The target is a YlbF family regulator from Candidatus Izimaplasma, possibly one domain of the full protein.

Target sequence: MEQQIIENVYELIDELKQSLRYKRLLVLKQQIEESSVIQEKVAAFQQWNDAYNDVKKYGQYHPDLQHTRTQFRKVKQALYEDSIVAEYKRLEQEIQQRLDSISAQIAQAISTKIKHPNELGILNRH

Starting binder, a 92-residue minibinder: DDDDEDEAENEAALDEIENNPGLAGQSIQIDWMLKALEAGAKFLRAIEKFEEAGGEDPELLKEVEEAAEEFQRKMARFNRVAAAYAEWRRNN

Predicted structure:
């Protein structure tokens, strides 16, 4: 059972890395990083995100809260309406769910195999 | 492939989170999680070899210890990146 779990984890990691979805994600990531149009939208998003978070620090009744929130949502929508960004976000979410499953399997396998935590330093609670 | 590459990756990941917390955080989170999972798989393989050899081979124990350190380092970086992204999502 433990050997089957370990072999399954290796196969899942290899399958993910060779999948068309993961390879497509890497292509989209590079396109996002190289596109000046998308990077301008990222900068606008970041500026209004910072402005909105600053206004939120002073309380939810701050007079600029609604305006800042509206502008932030507008730049967020403009960024995520981009077809490259939208596809990247969808694939990222799908891949993240797969990675969470693999991570849980690895954590369980490691937890069952470590009997001397002082020697490995990972499970200090034991 | 060596220690200089790991240091450069760590610094670049922190810069990307600070400069592009939304979209870059998603990309960086996947990248660091994949690196951490690969290190975890190598760690599991090292443990398996050590146990199959009787659990006393000092060279295989050294491999287990080295893989554990690499896994710990990658997980610490992943946890930091994941925490930054979770904070961003809560606020957006």
């Amino acid at each position: 059972m433990e050997q089957q779990i370990i072999e399954n984890v290796y196969e899942l990691i290899d399958e993910l890395k060779q999948s068309l979805r993961y390879k497509r994600l890497l292509v989209l990531k590079q396109q996002i990083e190289e596109s000046s149009v998308i990077q301008e939208k990222v900068a606008a998003f970041q500026q209004w995100n910072d402005a909105y978070n600053d206004v939120k620090k002073y309380g939810q009744y701050h007079p600029d809260l609604q305006h800042t929130r509206t502008q932030f949502r507008k730049v967020k929508q403009a960024l995520y309406e981009d077809s490259i960004v939208a596809e990247y976000k969808r694939l990222e979410q799908e891949i993240q769910q797969r990675l969470d499953s693999i991570s849980a399997q690895i954590a369980q396998a490691i937890s069952t195999k470590i009997k001397h935590p002082n020697e490995l330093g990972i499970l200090n609670r034991h | 492939d060596d220690d200089d590459e790991d240091e450069a990756e760590n610094e670049a990941a922190l810069d990307e989170i600070e400069n592009n917390p939304g979209l870059a955080g998603q990309s960086i989170q996947i990248d660091w999680m994949l690196k951490a999972l690969e290190a975890g798989a190598k760690f599991l393989r090292a443990i398996e070899k050590f146990e199959e050899a009787g659990g006393e081979d000092p060279e295989l124990l050294k491999e287990v210890e080295e893989a554990a350190e690499e896994f710990q380092r990658k997980m610490a970086r992943f946890n930091r990146v994941a925490a930054a992204y979770a904070e961003w999502r809560r606020n957006n």

The site is almost entirely helical, with nonpolar residues such as Ile95, Leu99, Ile106 and Ile110 among polar and charged ones. The binder meets it mainly through its second helix, assisted by loops and its third helix. Every structure and every verdict on binding here is computed, not measured. Each mutant is built from and compared with the reference, the best design so far, which at first is the starting binder.

## Mutant 1: N92S

The binder's terminal Asn92 rests against the target's Phe72 and hydrogen-bonds through its backbone to Lys76. N92S is predicted to leave the stability of the complex about the same, and is not kept. Serine loses the Phe72 contact but retains the bond to Lys76, plausibly because a backbone bond needs no particular side chain.

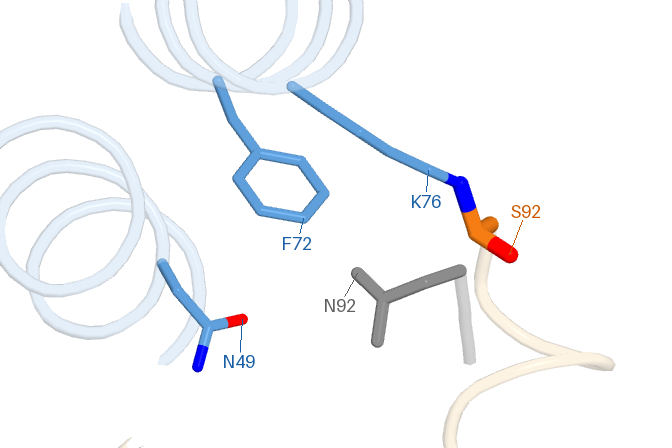
N92S beside the target's Asn49, Phe72 and Lys76, with the old side chain in gray, the new one in orange and target residues in blue. These views use one predicted model apiece and draw its polar contacts as dashes; the description keeps to bonds found in a majority of the models.

## Mutant 2: P21A/L23N/S27R/I30P

In the binder's first loop, Pro21 grazes the target's Asn49, and Leu23 lies against Ile32, Val85 and Tyr88. On helix 2, Ser27 hydrogen-bonds to the target's Lys29 and Tyr88, while Ile30 meets Glu92 and Ile95. The mutant is predicted to destabilize the complex and is discarded. No reliable binding arrangement emerges, so new contacts cannot be assigned. Proline, which lacks a backbone NH, may disrupt the helix, but any of the edits could contribute.

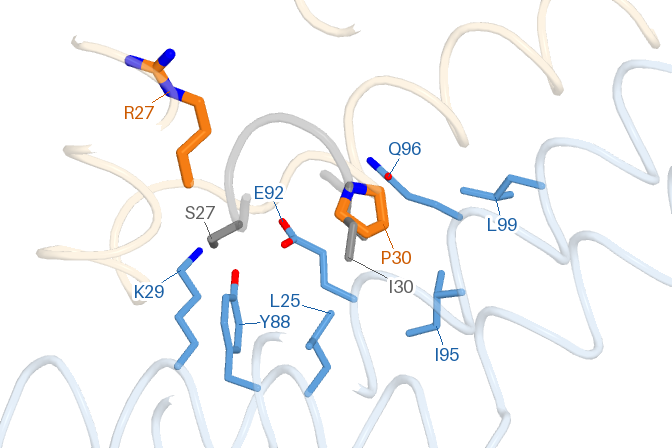
I30P and S27R near the target's Lys29, Tyr88, Glu92 and Ile95.

## Mutant 3: N19K/M33Q

The binder's Asn19, on helix 1, only brushes the target's Gln46; Met33, on helix 2, lies against Leu99 and Asp100. Together the edits are predicted to stabilize the complex greatly, and this mutant becomes the reference.

Lys19 remains marginal, whereas Gln33 keeps the contact with the target's Leu99 and hydrogen-bonds to Gln96, Asp100 and Ser103. Glutamine is nearly as long as methionine but ends in an amide that both donates and accepts hydrogen bonds. That match to a polar patch is the likelier explanation, although neither edit is tested alone.

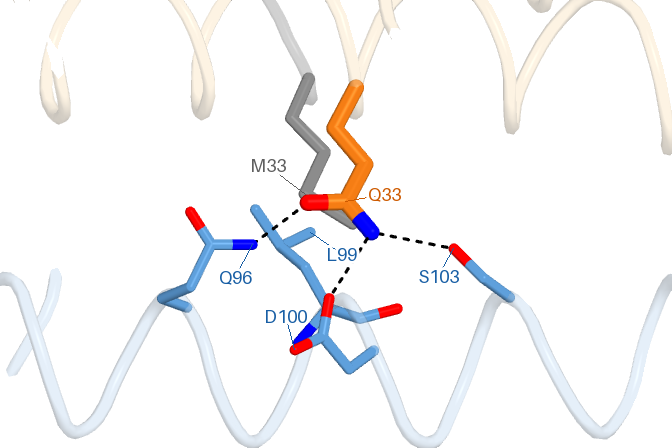
M33Q among the target's Gln96, Leu99, Asp100 and Ser103.

## Mutant 4: K19F/E48Q

The binder's Lys19 skims the target's Gln46, and Glu48 on helix 2 just reaches Lys113. Prediction has this pair destabilizing the complex, so the reference stands. Phe19 finds no lasting partner, Gln48 hydrogen-bonds to the target's Gln3, and the binder shifts position. The new bond evidently does not compensate for whatever the shift or the substitutions cost.

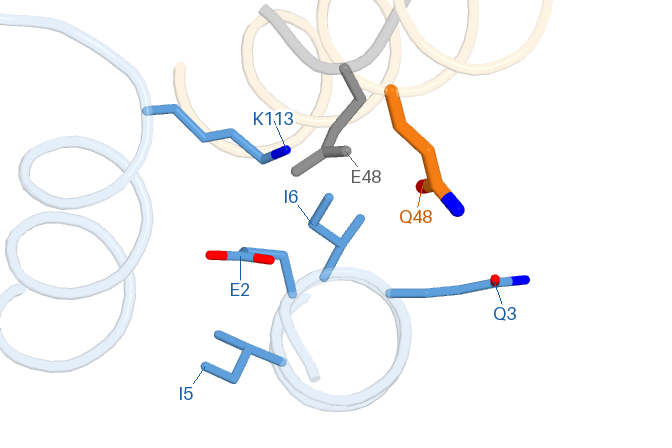
E48Q near the target's Gln3, Ile6 and Lys113.

## Mutant 5: E52N

Glu52, on the binder's helix 2, has no persistent contact with the target. With asparagine here, predicted stability is essentially unchanged, and the edit is set aside. Asn52 only grazes the target's Gln3, probably too lightly to matter.

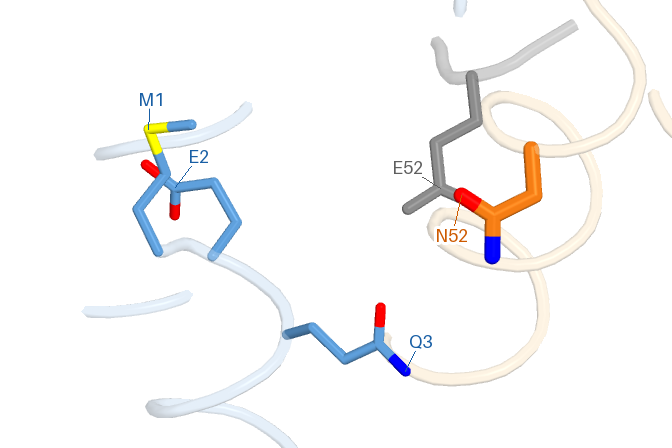
E52N by the target's Met1, Glu2 and Gln3.

## Mutant 6: N20Y

The binder's loop residue Asn20 makes glancing contact with the target's Gln46. N20Y is predicted neither to stabilize nor to destabilize the complex appreciably, and is not adopted. Tyr20 leans against the target's Val42 and forms a backbone hydrogen bond to Gln46. Additional contacts do not necessarily bring a net gain.

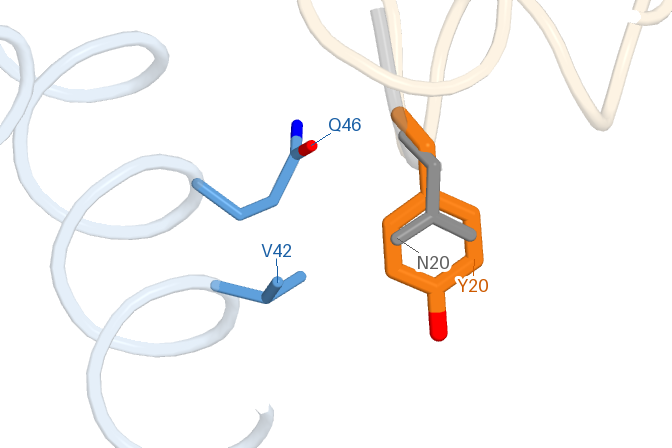
N20Y with the target's Val42 and Gln46.

## Mutant 7: K19R/I47E

Again the binder's Lys19 lies just within reach of the target's Gln46, while Ile47 on helix 2 sits against Lys113. The computed stability hardly moves, and neither edit is retained. Arg19 is as peripheral as lysine was. Glu47 still contacts the target's Lys113 but forms no salt bridge, which may explain why the opposite charge brings no benefit.

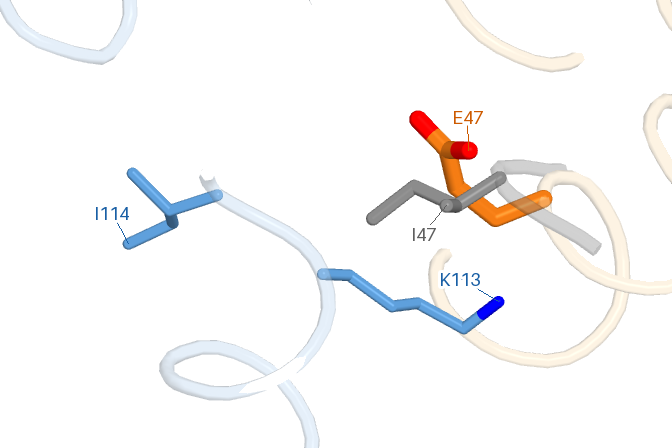
I47E beside the target's Lys113 and Ile114.

## Mutant 8: S27F

In the reference, the binder's Ser27 hydrogen-bonds to the target's Lys29 and, through its backbone, to Glu92. Phenylalanine is predicted to stabilize the complex, and S27F joins the reference.

The backbone bond survives, and the ring settles against the target's Leu25, Leu26 and Lys29. Lysine has a long hydrocarbon stem, so it can form part of a nonpolar surface. Covering that surface is probably worth more than serine's hydrogen bond, which must compete with water.

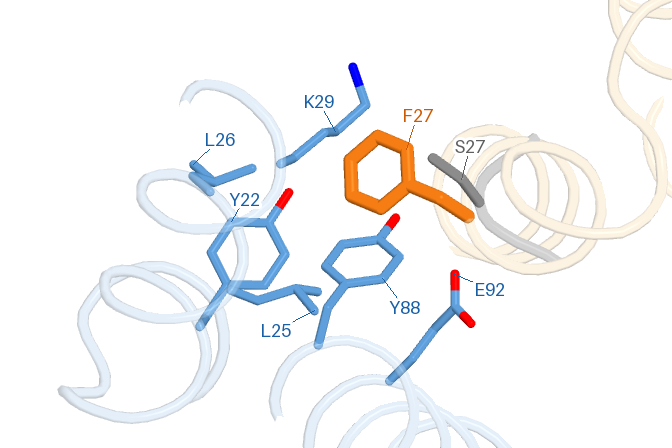
S27F with the target's Leu25, Leu26, Lys29 and Glu92.

## Mutant 9: E52A

The binder's Glu52 still has no regular partner on the target. Replacing it with alanine is predicted to destabilize the complex, so glutamate stays. Ala52 makes no steady contact either, and the contacts do not explain why alanine fares worse when asparagine was tolerated.

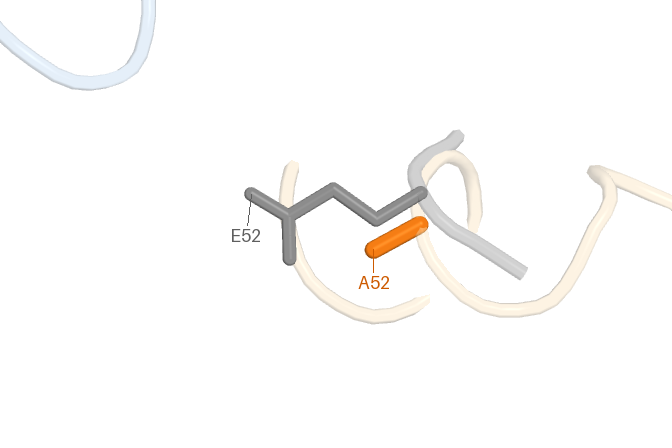
E52A, with no target residue near enough to be drawn.

## Mutant 10: F27Y/Q29L

The binder's Phe27 covers the target's Leu25, Leu26 and Lys29, and nearby Gln29 hydrogen-bonds to the target's Gln96. A large destabilization is predicted, and both edits are dropped.

Tyr27 loses contact with the target's Leu25, and its backbone bond moves from Glu92 to Tyr88. Leu29, whose side chain cannot hydrogen-bond, scarcely reaches Gln96. The added hydroxyl may displace the ring, the lost amide may matter, or both.

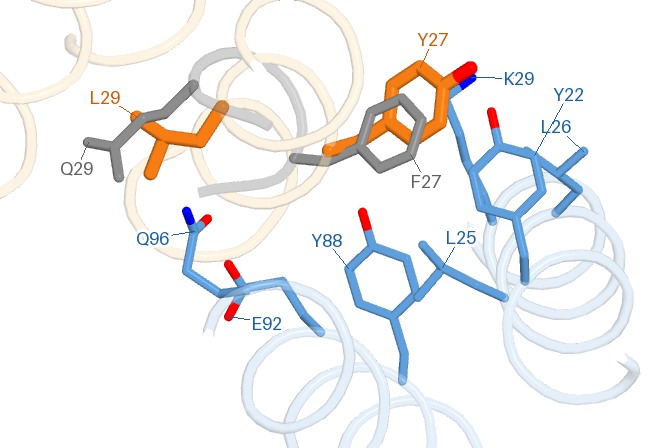
F27Y and Q29L near the target's Leu25, Leu26, Lys29, Tyr88 and Gln96.

## Mutant 11: Q26P/L44F

On helix 2, the binder's Gln26 touches the target's Glu92 and hydrogen-bonds to Gln93, while Leu44 nestles against Ala109 and Ile110. These edits are predicted to destabilize the complex severely and go no further.

Pro26 loses the bond to the target's Gln93. Phe44 reaches Ile6, Ala109 and Lys113 but leaves Ile110. The ring may be too bulky for leucine's place, and proline may disturb the early part of the helix; their effects cannot be separated.

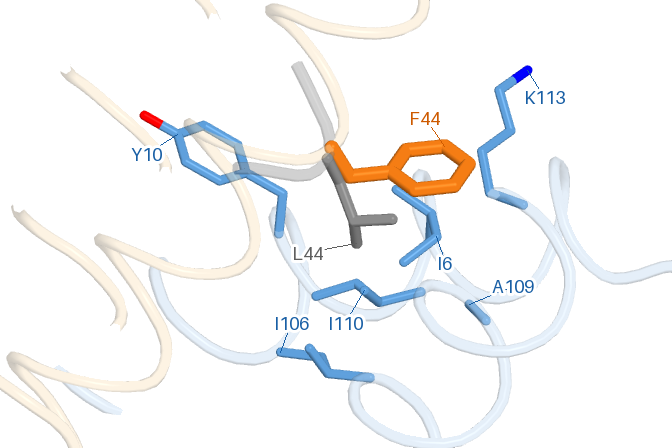
L44F among the target's Ile6, Ala109, Ile110 and Lys113.

## Mutant 12: L23N/N92Q

The binder's Leu23 contacts the target's Ile32 and Tyr88. Its Asn92 now hydrogen-bonds to the target's Asn49 and Asn53, as well as Lys76. The pair is predicted to destabilize the complex, leaving the reference in place.

Asn23 abandons leucine's partners for the target's Gln46, and Gln92 bonds only to Lys76. A polar amide probably suits leucine's nonpolar surroundings poorly, though the lost terminal bonds may also count.

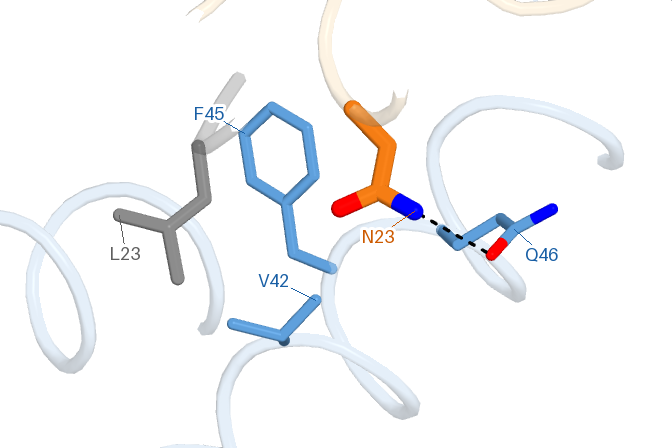
L23N near the target's Val42, Phe45 and Gln46, with the old binder laid onto the new pose.

## Mutant 13: D4E/E18Y/A24N/L61Y

None of these binder residues touches the target consistently: Asp4 and Glu18 on helix 1, Ala24 on helix 2, or Leu61 on helix 3. The combination is predicted to stabilize the complex, and all four edits pass into the reference.

Glu4 and Tyr18 remain without partners, and Asn24 brushes the target's Lys29. Tyr61 rests on the target's Leu120 and hydrogen-bonds to its backbone. Meanwhile, the binder's unedited Asn20 gains hydrogen bonds to the target's Gln46. The benefit could be direct or could come from a reseated loop, and no single edit can claim it.

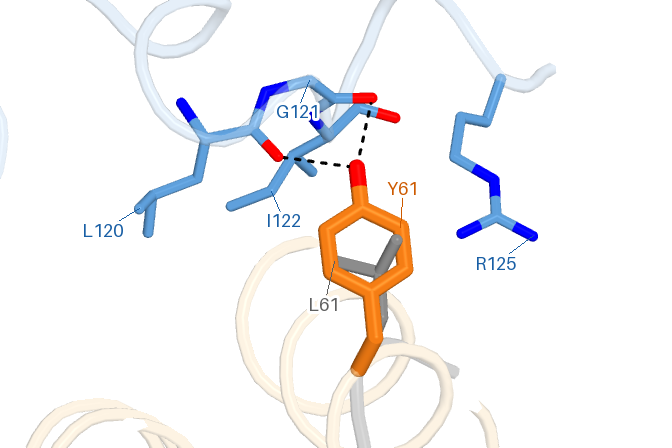
L61Y with the target's Leu120, Gly121, Ile122 and Arg125.

## Mutant 14: Q33R/Y61Q/E65L/E69Y

The binder's Gln33 hydrogen-bonds to the target's Gln96, Asp100, Ser103 and the backbone of Leu99. On helix 3, Tyr61 engages the target's Leu120, Glu65 touches Ile122, and Glu69 has no steady partner. The prediction is a strongly destabilized complex, so the reference is retained.

Arg33 keeps the bond to the target's Gln96 and forms a salt bridge with Asp100, but loses the bonds to Ser103 and Leu99. Gln61 hardly reaches the target, Leu65 meets Ile122 and Arg125, and Tyr69 stays free. One possibility is that a salt bridge cannot replace glutamine's close-fitting network, though the other edits cloud the comparison.

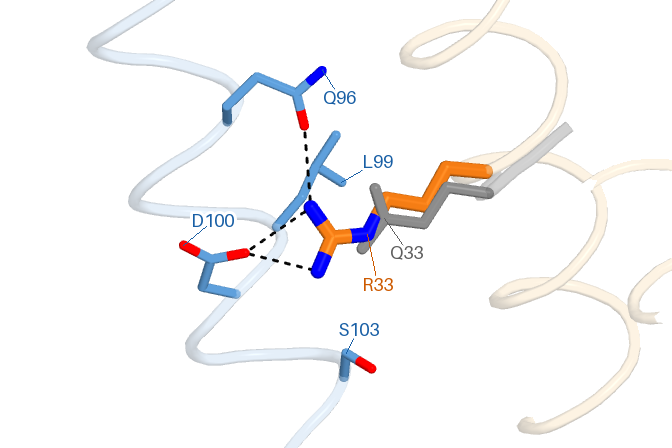
Q33R among the target's Gln96, Leu99, Asp100 and Ser103.

## Mutant 15: Q33W

Here the binder's Gln33, with its bonds to the target's Gln96, Leu99, Asp100 and Ser103, is the only residue changed. Tryptophan is predicted to destabilize the complex sharply and is not kept.

Its ring spreads over the target's Gln96, Leu99 and Asp100, but hydrogen-bonds only to Ser103. This isolated edit shows that the choice at position 33 matters, probably because the ring covers polar groups without satisfying them.

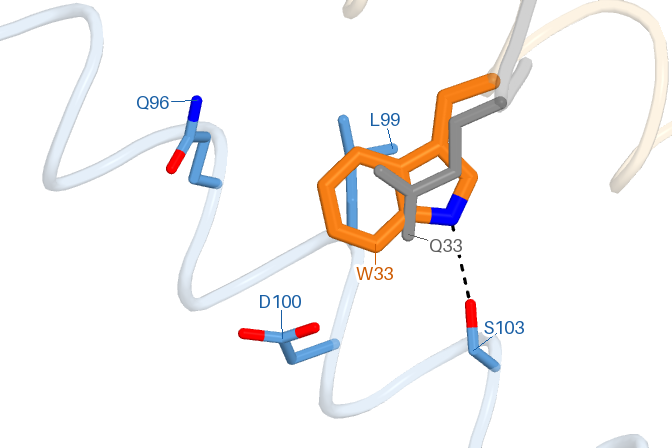
Q33W against the target's Gln96, Leu99, Asp100 and Ser103.

## Mutant 16: I30M/Q33N/E51Q/E69T

The binder's Ile30 sits against the target's Ile95 and Leu99, a turn from Gln33 and its polar network. Binder Glu51 forms a salt bridge with the target's Lys113, while Glu69 is unengaged. Collectively, the edits are predicted to destabilize the complex greatly, and none is carried forward.

Met30 exchanges the target's Leu99 for Leu25. Asn33 touches Leu99 but makes no hydrogen bonds, Gln51 reduces the salt bridge to a hydrogen bond, and Thr69 finds no partner. Asparagine, one methylene shorter than glutamine, likely falls short of the polar patch, although the other losses may contribute.

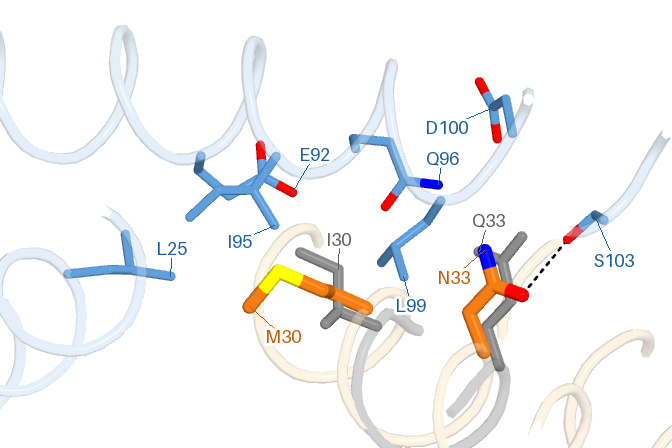
I30M and Q33N near the target's Leu25, Ile95, Leu99, Asp100 and Ser103.

## Mutant 17: L23N/F27M/I30M/R45P

The binder's Leu23 now lies among the target's Ile32, Val42, Leu79, Tyr80 and Val85. Along helix 2, Phe27 covers the target's Leu25, Leu26 and Lys29, Ile30 meets Ile95 and Leu99, and Arg45 lies against Tyr10. Predicted stability falls steeply, and the mutant is discarded.

Asn23 only skims the target's Val42 and Tyr88, and Met27 loses Leu26. Met30 keeps isoleucine's partners and adds Gln96, while Pro45 trades Tyr10 for Ile6. Lost nonpolar packing and a proline within the helix are both plausible causes.

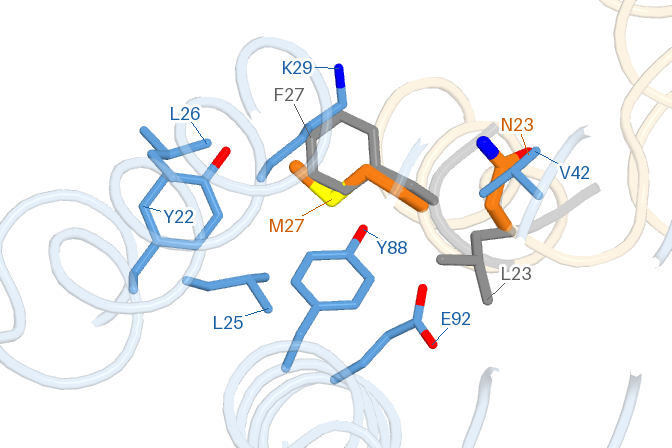
L23N and F27M near the target's Leu25, Leu26, Lys29, Val42 and Tyr88.

## Mutant 18: N20S/F27S

The binder's Asn20 hydrogen-bonds to the target's Gln46 and Asp50, and Phe27 shields Leu25, Leu26 and Lys29. The two serines are predicted to destabilize the complex, so the reference holds.

Ser20 bonds to the target's Asn49 instead, and Ser27 retains only the backbone bond to Glu92. The result fits the earlier benefit of S27F, though the altered loop may share the responsibility.

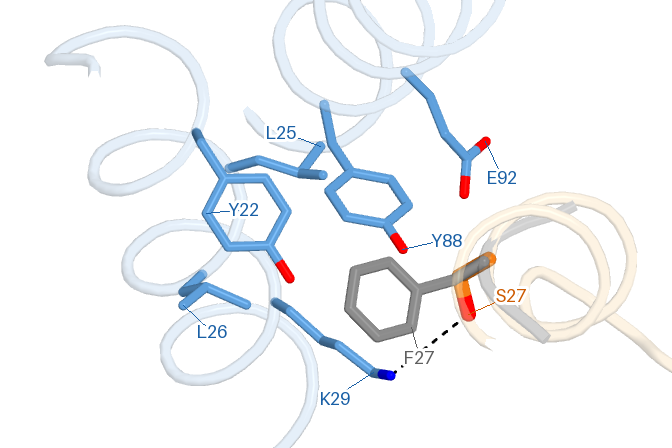
F27S with the target's Leu25, Leu26, Lys29 and Glu92.

## Mutant 19: Y61S

The binder's Tyr61 lies against the target's Leu120 and hydrogen-bonds to its backbone. Y61S makes no appreciable difference to predicted stability, and tyrosine stays. Ser61 has no lasting target contact, so tyrosine's interactions appear dispensable. The most visible new contact in mutant 13 is therefore unlikely to explain that gain by itself.

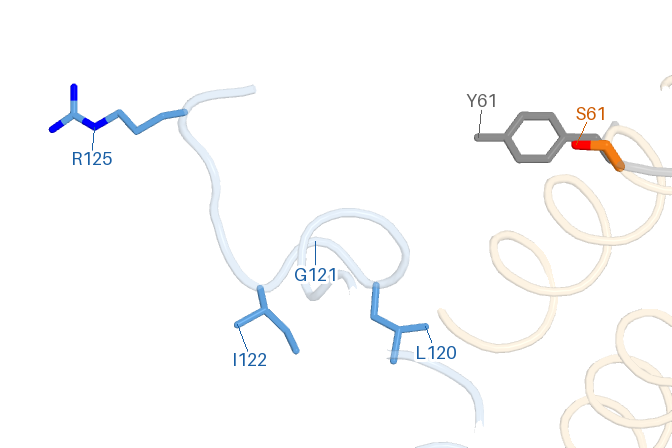
Y61S near the target's Leu120, Gly121, Ile122 and Arg125.

## What the target asks of a binder

The best design is mutant 13, which carries D4E/E18Y/N19K/A24N/S27F/M33Q/L61Y relative to the start. It has a confidently modelled interface and is predicted to form a far more stable complex than the starting binder.

Final sequence: DDDEEDEAENEAALDEIYKNPGLNGQFIQIDWQLKALEAGAKFLRAIEKFEEAGGEDPELYKEVEEAAEEFQRKMARFNRVAAAYAEWRRNN

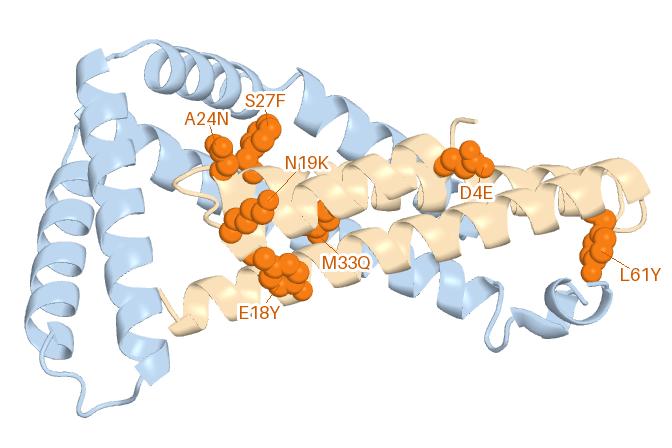
The final complex, with the target in pale blue, the binder in pale orange and side chains that differ from the start as orange spheres.

The predictions favor a binder whose second helix matches the target's alternating nonpolar and polar patches. The clearest preferences are phenylalanine at binder position 27, against the target's Leu25, Leu26 and Lys29, and glutamine at 33, reaching Gln96, Asp100 and Ser103.

Combined edits give weaker support for keeping the binder's Leu23, Ile30 and Leu44 aliphatic, its Asn20, Gln26 and Gln29 as hydrogen-bonding amides, and its Glu51 opposite the target's Lys113. The binder's Leu34, Leu37, Phe43, Phe71 and Trp88 supply further nonpolar contacts, and its Glu38 pairs with the target's Lys17, but these positions are untested.

Binder positions 20, 47, 61 and 92 each tolerate a substitution, in the reference where it is tried, without predicted gain. The predictions disfavor tryptophan at 33 and, for unclear reasons, alanine at 52. With less certainty, they also argue against arginine or asparagine at 33, asparagine at 23, and proline in helix 2.